The target is xanthine-guanine phosphoribosyltransferase, a purine salvage enzyme: MTQSEPTEQKRAGRPFPVSWDQFHRDCRALSWRLNELGPFHAVIAITRGGLVPAAIVARELGLRVIDTVCIASYEHDKQGELQVLKGVSDQTATLGGGTGKGLLIIDDLVDTGKTGRMVRSMLPDAHFAAVYAKPKGRPLVDTFITEVSQDTWIFFPWDTGLSFQPPLKDGAG

The starting binder is a 63-residue minibinder: MTDPDDESDLDAFLRLRQKLGDRDLPDYAWYLLGAEDPELRELVEEYERAYDRLDAMFAKRRR

A model of the two together, with the target as the first chain:
């Protein structure tokens, strides 16, 4: 999940570069915390940021059913309104009893909580986990590893080498 | 009331991880920062021990 960026004013946010080693440790810790909960039947990654942590958590918890939910912003329709590009499969929905019970939703970060609110409307009984949470998003996540300040800019390891690397294709999402 | 000393190893780790928060602590710069801030150095050392304890504990439970 991409972080919100102030569009009206440029602010000096505090950088938090996360190495692959640190991120792996935080995802393992998330798994250890989730292991006290459950049972879970499947993992659902919120793409794209949720893919890496979902793989680690699914392995640690022994879960072989992994699905995705794809959500994006479409500027051209509304004021950055979120749209579901892909929901869970019918098979995954059945595993969750239609409401998401026993399903584990994973994202990398909950910033403002917009994605979390949409996911909860789709799967109200699912367990929502993220590696990091910011204060505005904290009420919308059930389990996380650490809270970071709202003005922190997280540089995830798949986005960096020595500095931020923009993607090859510019996306609206 | 629960006894505060009943904190599980996982809860102790999570508390230490939260104290570290979003600090920029790369391995090499950490040694340099630790020399200038002994309290932060001690916190990172406690975190590392707590992580290693949990890692070892969960490795023993694998089958």
């Amino acid at each position: 999940m991409t972080q919100s960026e102030p569009t009206e004013q440029k602010r000096a946010g505090r950088p938090f570069p996360v190495s692959w080693d640190q991120f792996h440790r935080d995802c393992r810790a998330l798994s250890w915390r989730l292991n006290e909960l459950g049972p879970f039947h499947a993992v659902i990654a919120i793409t794209r940021g949720g893919l890496v942590p979902a793989a680690i958590v699914a392995r640690e918890l022994g879960l072989r059913v992994i699905d995705t939910v794809c959500i994006a912003s479409y500027e051209h329709d509304k004021q950055g309104e979120l749209q579901v590009l892909k929901g869970v499969s019918d098979q995954t929905a059945t595993l969750g009893g239609g409401t998401g019970k026993g399903l584990l939703i994973i994202d990398d970060l909950v910033d403002t909580g917009k994605t979390g609110r949409m996911v909860r409307s789709m799967l109200p009984d699912a367990h929502f986990a993220a590696v990091y949470a910011k204060p505005k998003g904290r009420p919308l996540v059930d389990t996380f590893i650490t809270e970071v300040s709202q003005d922190t800019w997280i540089f995830f390891p798949w986005d960096t080498g020595l500095s931020f690397q923009p993607p090859l294709k510019d996306g609206a999402g | 009331m629960t006894d505060p000393d009943d904190e599980s190893d996982l809860d102790a780790f999570l508390r230490l991880r939260q104290k570290l928060g979003d600090r920029d602590l790369p391995d090499y710069a950490w040694y340099l920062l630790g020399a200038e801030d002994p309290e932060l150095r001690e916190l990172v050392e406690e975190y590392e021990r707590a992580y290693d304890r949990l890692d070892a504990m969960f490795a023993k439970r694998r089958r």

The site centres on a target helix carrying Q22, R25, D26, R28, A29, W32, R33 and E36, flanked by R59 and E60, the strand residues R14, F16, P17 and T152, and a loop containing I145 to E147. The binder meets it mainly through its first and third helices. All structures and binding effects here are computed, not measured in a laboratory. Each candidate adds substitutions to the incumbent, the best binder so far, and is compared with it.

The first candidate carries R17Y and Y51F, and should bind the target far less avidly than the starting design. Binder R17, in the first helix, forms a salt bridge with target D26 and rests against T146. Binder Y51, in the third, lies on target R25 and W32 and hydrogen-bonds to R28. The substitutions remove a charge and a hydroxyl that may support these polar contacts, but the candidate has no reliable pose to inspect.

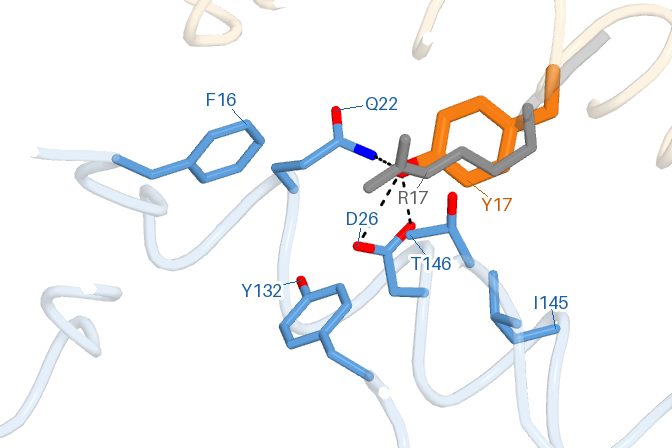
R17Y near target D26 and T146, with the old side chain in gray, the new one in orange and target residues in blue. Each close-up shows one of several predicted models, with close polar atoms joined by dashes; some don't hold up in repeat predictions, and the text doesn't count them.

Together, D24G and L54D decrease the binder's predicted affinity. In the incumbent, the loop residue D24 leans on target P17, and L54 in the third helix covers target W32. Glycine loosens a loop, and aspartate puts a charge beside an aromatic face. Either could be costly, though the candidate's placement is too uncertain to say.

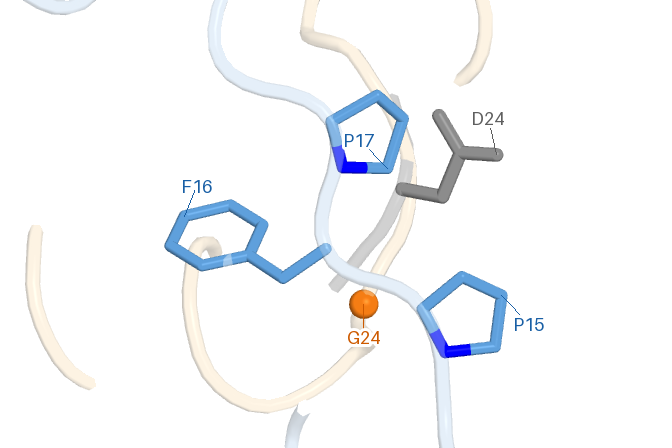
D24G near target F16 and P17, with the candidate laid onto the incumbent's pose.

Under Y47W and R62Q, computed affinity goes down. Position 47 only grazes the target with either ring. Binder R62, near the end of the third helix, pairs with target E60 despite lying close to the positive R59, whereas glutamine makes no lasting contact. Losing that salt bridge may outweigh both the relief from repulsion and a new hydrogen bond from binder D22 to the backbone of target S149.

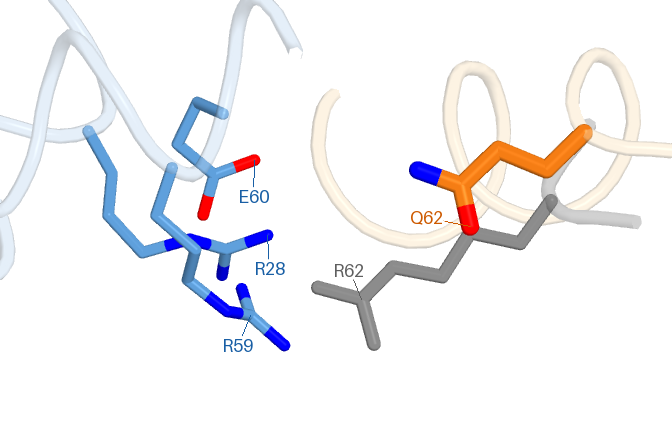
R62Q with target R28, R59 and E60.

The binder with R17F and F58M is expected to bind much more weakly than the incumbent. Phenylalanine cannot replace arginine's salt bridge to target D26, and methionine removes the ring that binder F58 sets against target W32. With no dependable pose, the two effects cannot be separated.

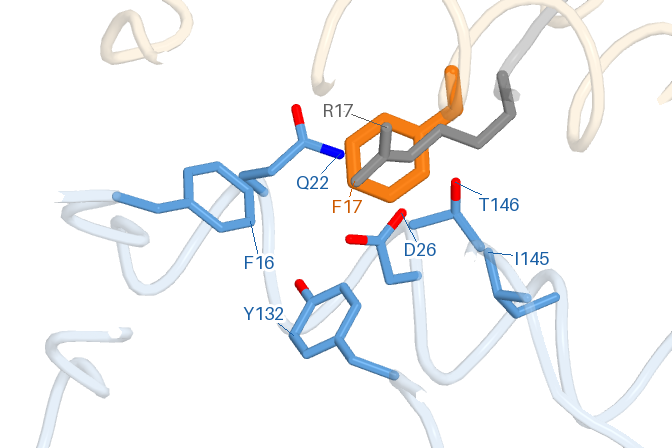
R17F near target D26 and T146, with the candidate superposed on the incumbent's pose.

On its own, R17Y sharply decreases predicted affinity. Again the binder finds no convincing placement. This substitution is therefore enough to account for the first candidate's loss, leaving the effect of Y51F unknown. The likely lesson is that target D26 needs a positive partner, which neither aromatic ring supplies.

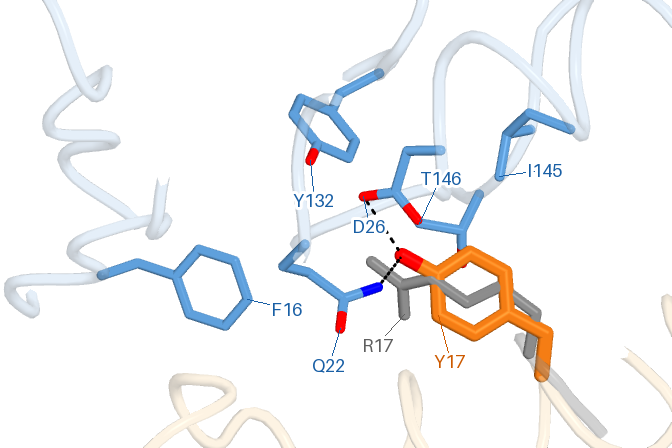
R17Y with target Q22, D26, Y132 and T146.

With Q18L and L54M, modelled affinity falls. Binder Q18 hydrogen-bonds to target T146 and the backbone of E147, while leucine, lacking a polar tip, merely brushes them. Binder position 54 moves from target W32 to A29, and the whole pose shifts. Binder D11 gains a salt bridge with target R33, but L10, L14 and R17 each give up some packing. The lost hydrogen bonds are a plausible cause, though not an isolated one.

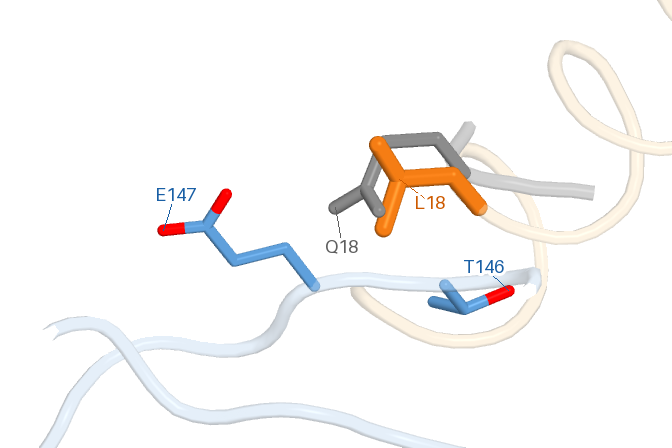
Q18L beside target T146 and E147, with the old binder laid onto the new pose.

A candidate combining G21L, D55Y and R61L should bind less avidly than the incumbent. At the end of the first helix, leucine reaches target F16, which glycine hardly touches. Tyrosine at binder position 55 lies against target R28 but forfeits aspartate's salt bridge, and position 61 stays clear of the target. The pose shifts here too, so the added packing may not repay the lost charge pair and the rearrangement.

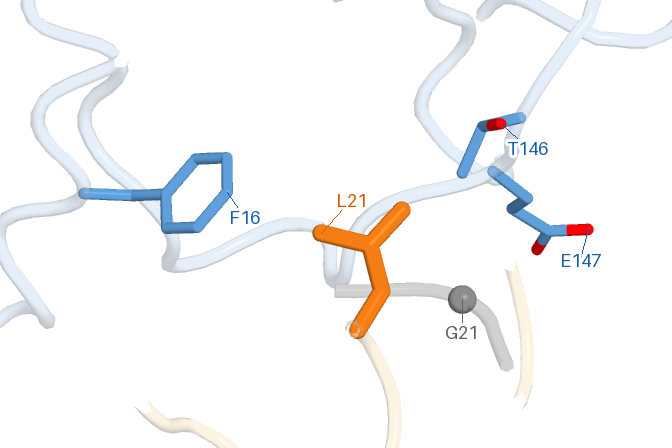
G21L with target F16, T146 and E147.

The pair L10M and Y47P greatly reduces the binder's computed affinity, and no trustworthy pose emerges. In the incumbent, L10 sits against target W32 and E36, while Y47 is marginal to the interface. Proline breaks backbone hydrogen bonding within a helix, so a distorted third helix is a reasonable suspicion, although methionine may contribute.

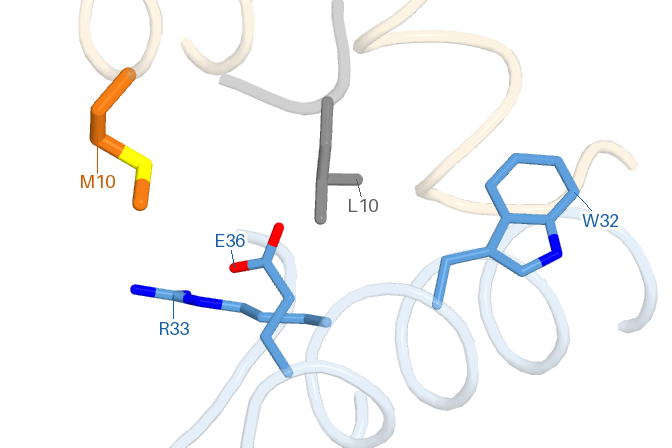
L10M near target W32, R33 and E36, with the candidate placed on the incumbent's pose.

Under E48N, Y51W and R61K, predicted affinity goes down. Asparagine removes the charge that pairs binder E48 with target R25, and tryptophan puts a larger ring where Y51 fits among target R25, R28 and W32. Binder R61 has no stable contact to lose. The first two substitutions are thus likelier causes, but the pose is unresolved.

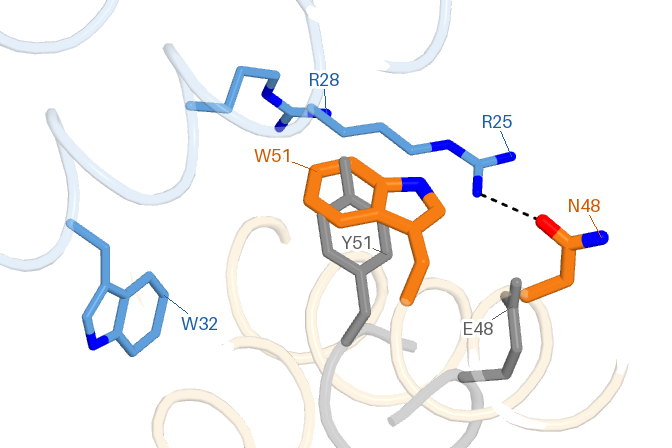
Y51W and E48N with target R25, R28 and W32.

The binder with F58W should bind more avidly than the incumbent. Tryptophan keeps phenylalanine's contact with target W32, extends to N35 and hydrogen-bonds to E60. Its broader ring and NH donor seem to suit this mixed aromatic and polar patch. Elsewhere, binder D11 pairs with target R33 as L14 leaves it, and binder D22 bonds to the backbone of target S149. F58W is carried forward.

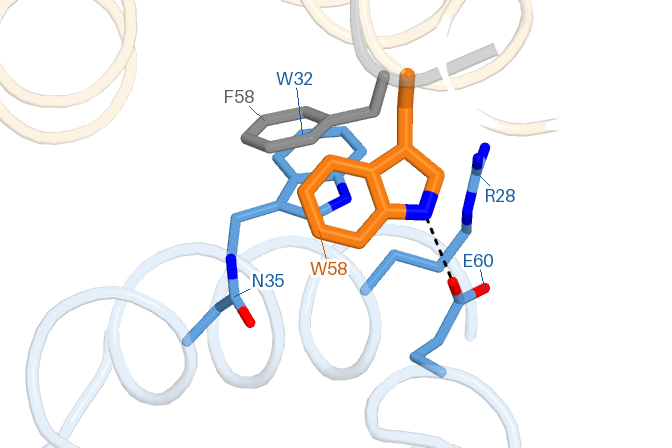
F58W with target R28, W32, N35 and E60.

Adding G21A leaves the binder's predicted affinity about the same. The new methyl group meets target F16, and binder P26 settles on target P17. However, binder Q18 loses target T146 and binder D22 loses F16. The gains and losses appear to cancel, and the incumbent stays.

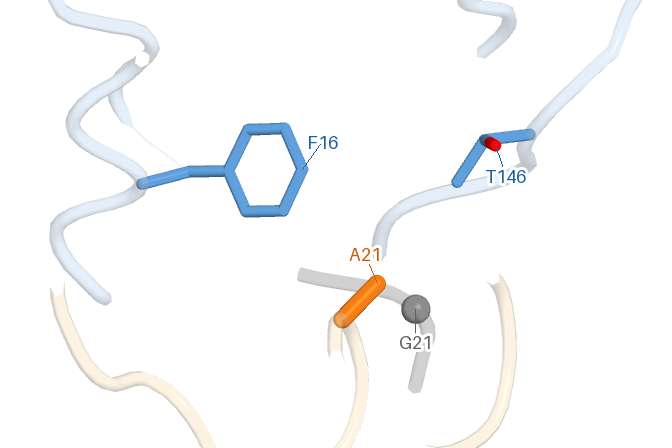
G21A beside target F16 and T146.

When G21A comes with Y28S and M57E, computed affinity goes up. Here alanine only skims target T146. Serine, in the second helix, gives up tyrosine's hydrogen bond and packing with target Q22, and position 57 makes no consistent contact before or after. Nearby, binder D27 gains a hydrogen bond to the backbone of target S19, perhaps because the smaller serine lets it approach. Since G21A alone is neutral, the benefit probably requires one or both of its companions, though their direct contacts do not explain it. All three enter the incumbent.

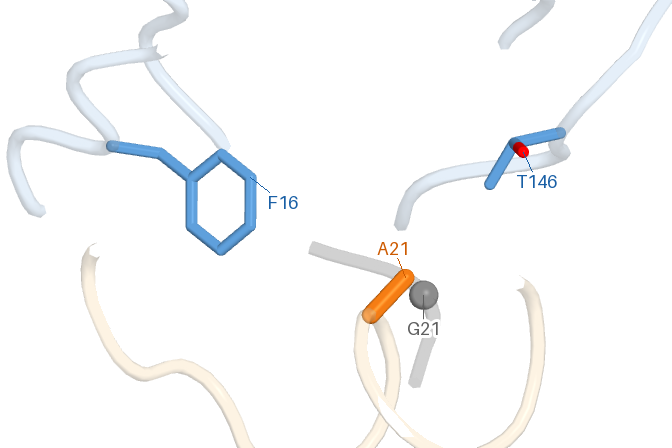
G21A, from the candidate that also carries Y28S and M57E, with target F16 and T146.

With F13Y and L14I in the first helix, the binder is expected to bind more tightly than the incumbent. Tyrosine retains phenylalanine's packing on target A29, adds R25, and hydrogen-bonds to Q22 and D26. Isoleucine rests on target I145, as leucine does by this stage, and binder A21 now meets target F16. A hydroxyl that finds polar partners is the most apparent explanation, but the substitutions are not tested apart. Both are kept.

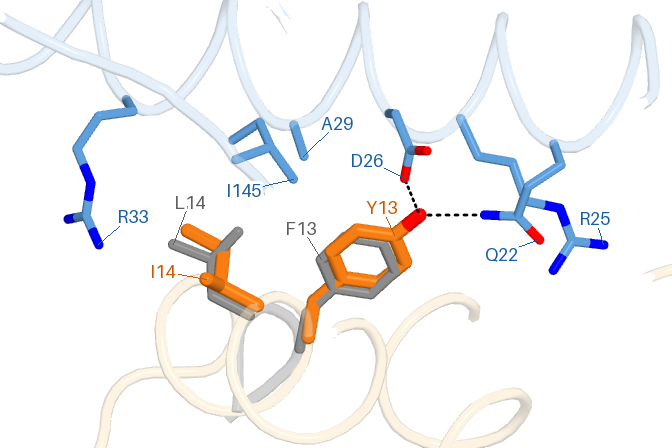
F13Y and L14I with target Q22, R25, D26, A29 and I145.

Introducing L10R and P26G lowers the binder's modelled affinity. Leucine at position 10 covers target A29, W32 and R33. Arginine gains a salt bridge with E36, but leaves A29 and brings its charge close to R33. Glycine in the binder's loop largely gives up proline's contact with target P17. The new salt bridge apparently cannot offset the repulsion, lost packing or added flexibility.

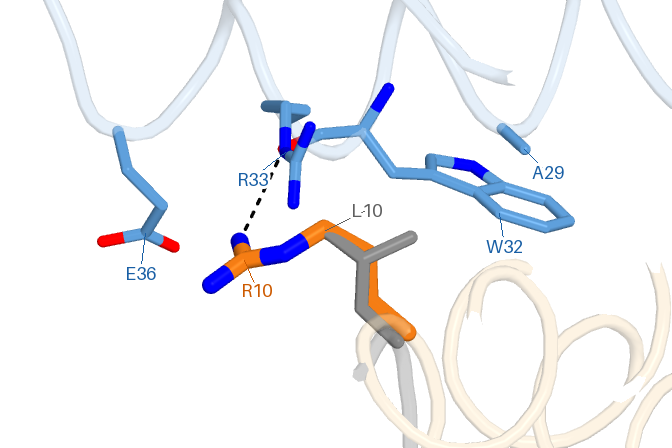
L10R with target A29, W32, R33 and E36.

Under Q18Y and A21F, predicted affinity drops steeply. Tyrosine lies against target E147 but loses glutamine's hydrogen bond to its backbone. Phenylalanine spreads from target F16 onto Y132, T146 and V148, while binder Y13 loses its bond to target Q22. More contact does not ensure a better fit: the two rings may crowd this region at the expense of well-placed polar groups.

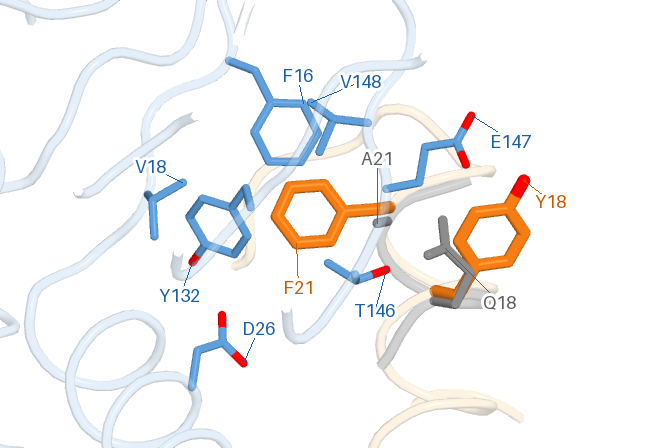
A21F and Q18Y with target F16, Y132, T146, E147 and V148.

The candidate with D24M and D55E should bind more avidly than the incumbent. Binder D24, which by now forms a salt bridge with target R14, gives way to a methionine that lies across R14, F16 and T152. Glutamate at binder position 55 preserves the salt bridge to target R28, while binder W58 loses contact with target E60. Nonpolar packing may be worth more in this loop than the charge pair, although glutamate's longer reach could also help. Both substitutions are carried forward.

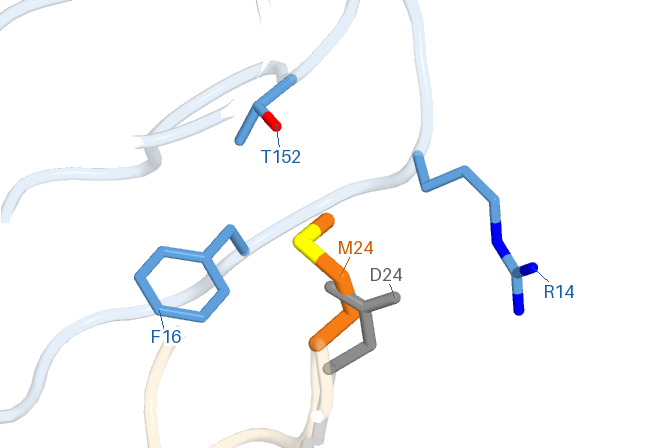
D24M with target R14, F16 and T152.

Together, A21Y, Y51Q and W58G decrease the binder's expected affinity. Tyrosine packs against target F16, T146 and V148 and hydrogen-bonds to T152 and the S149 backbone, but binder M24 loses T152 and binder D27 loses Q22 and its bond to the S19 backbone. Glutamine at position 51 still touches target R25. Glycine erases the packing W58 now makes on target R28, A29 and W32 and may weaken the helix, making it a strong suspect.

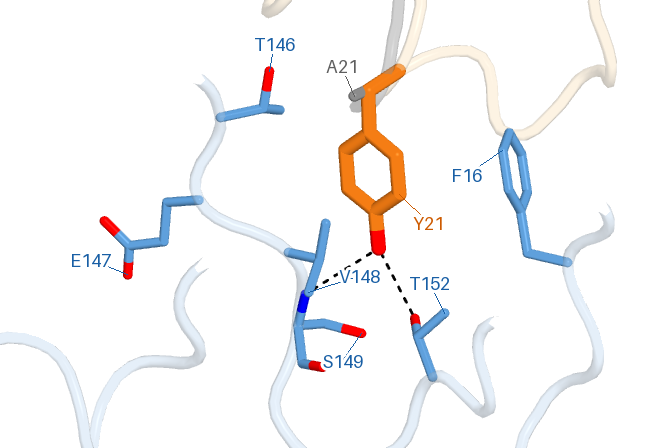
A21Y with target F16, T146, V148, S149 and T152.

With M24D and E48D, computed affinity goes down. Aspartate at binder position 24 recovers the salt bridge to target R14 but abandons F16 and T152, while the shorter acid at 48 still pairs with target R25. This supports the value of methionine's packing, though E48D may share in the loss.

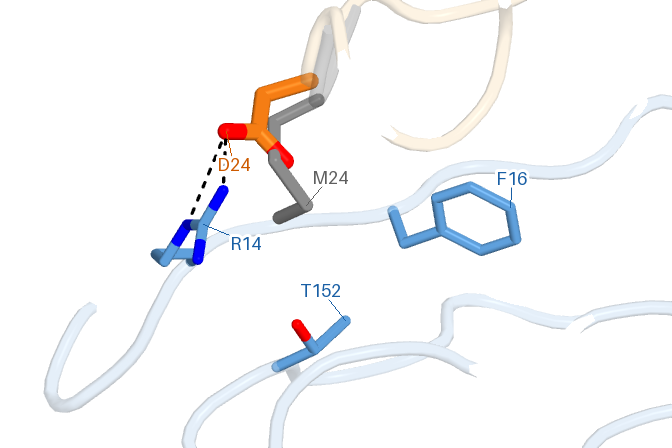
M24D with target R14, F16 and T152.

The binder with R17E and E57K should bind far less avidly than the incumbent, and it has no credible pose. Binder R17 lies against target Q22 and pairs with D26, so glutamate would set one acid against another. Lysine replaces a glutamate that now touches target W32. Its effect is unknown, but the result fits the other replacements of R17, all of which remove the positive charge.

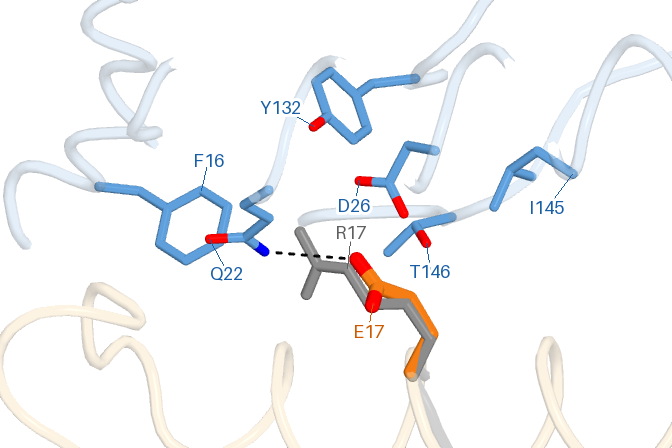
R17E with target Q22, D26 and T146.

The best design overall carries F13Y, L14I, G21A, D24M, Y28S, D55E, M57E and F58W. It has a confidently modelled interface and is predicted to bind far more strongly than the starting design: MTDPDDESDLDAYIRLRQKLADRMLPDSAWYLLGAEDPELRELVEEYERAYDRLEAEWAKRRR

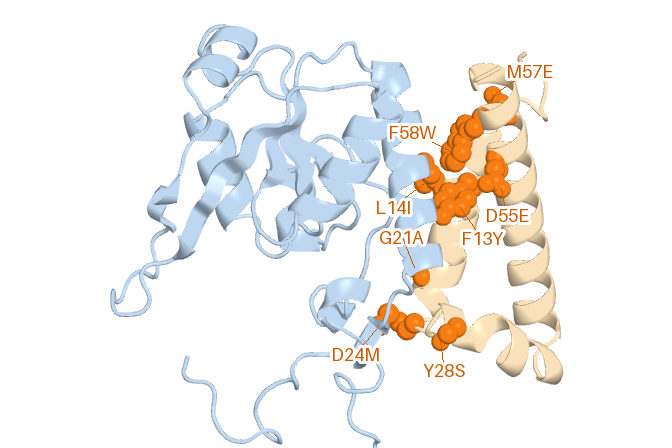
The final complex, with the target in pale blue, the binder in pale orange and the side chains that differ from the start as orange spheres.

Against this target, the predictions favor arginine at binder position 17, facing target D26, and tryptophan at 58, beside target W32. These preferences have the firmest support, because single substitutions test both positions. Evidence from combined substitutions favors tyrosine at 13 for target Q22 and D26, glutamine at 18 for the E147 backbone, and methionine at 24 across R14, F16 and T152. The preferred design also keeps nonpolar side chains at 10 and 14, against target W32 and I145, and tyrosine at 51 against R25. Its charges complement the site, with acids at 11, 48 and 55 for target R33, R25 and R28, and arginine at 62 for target E60.

The predictions argue most clearly against removing the positive charge at position 17. More tentatively, they disfavor bulky residues at 21, proline within the third helix, glycine in place of a side chain that packs on the target, and substitutions that surrender a hydrogen bond or salt bridge at positions 18, 48, 55 or 62.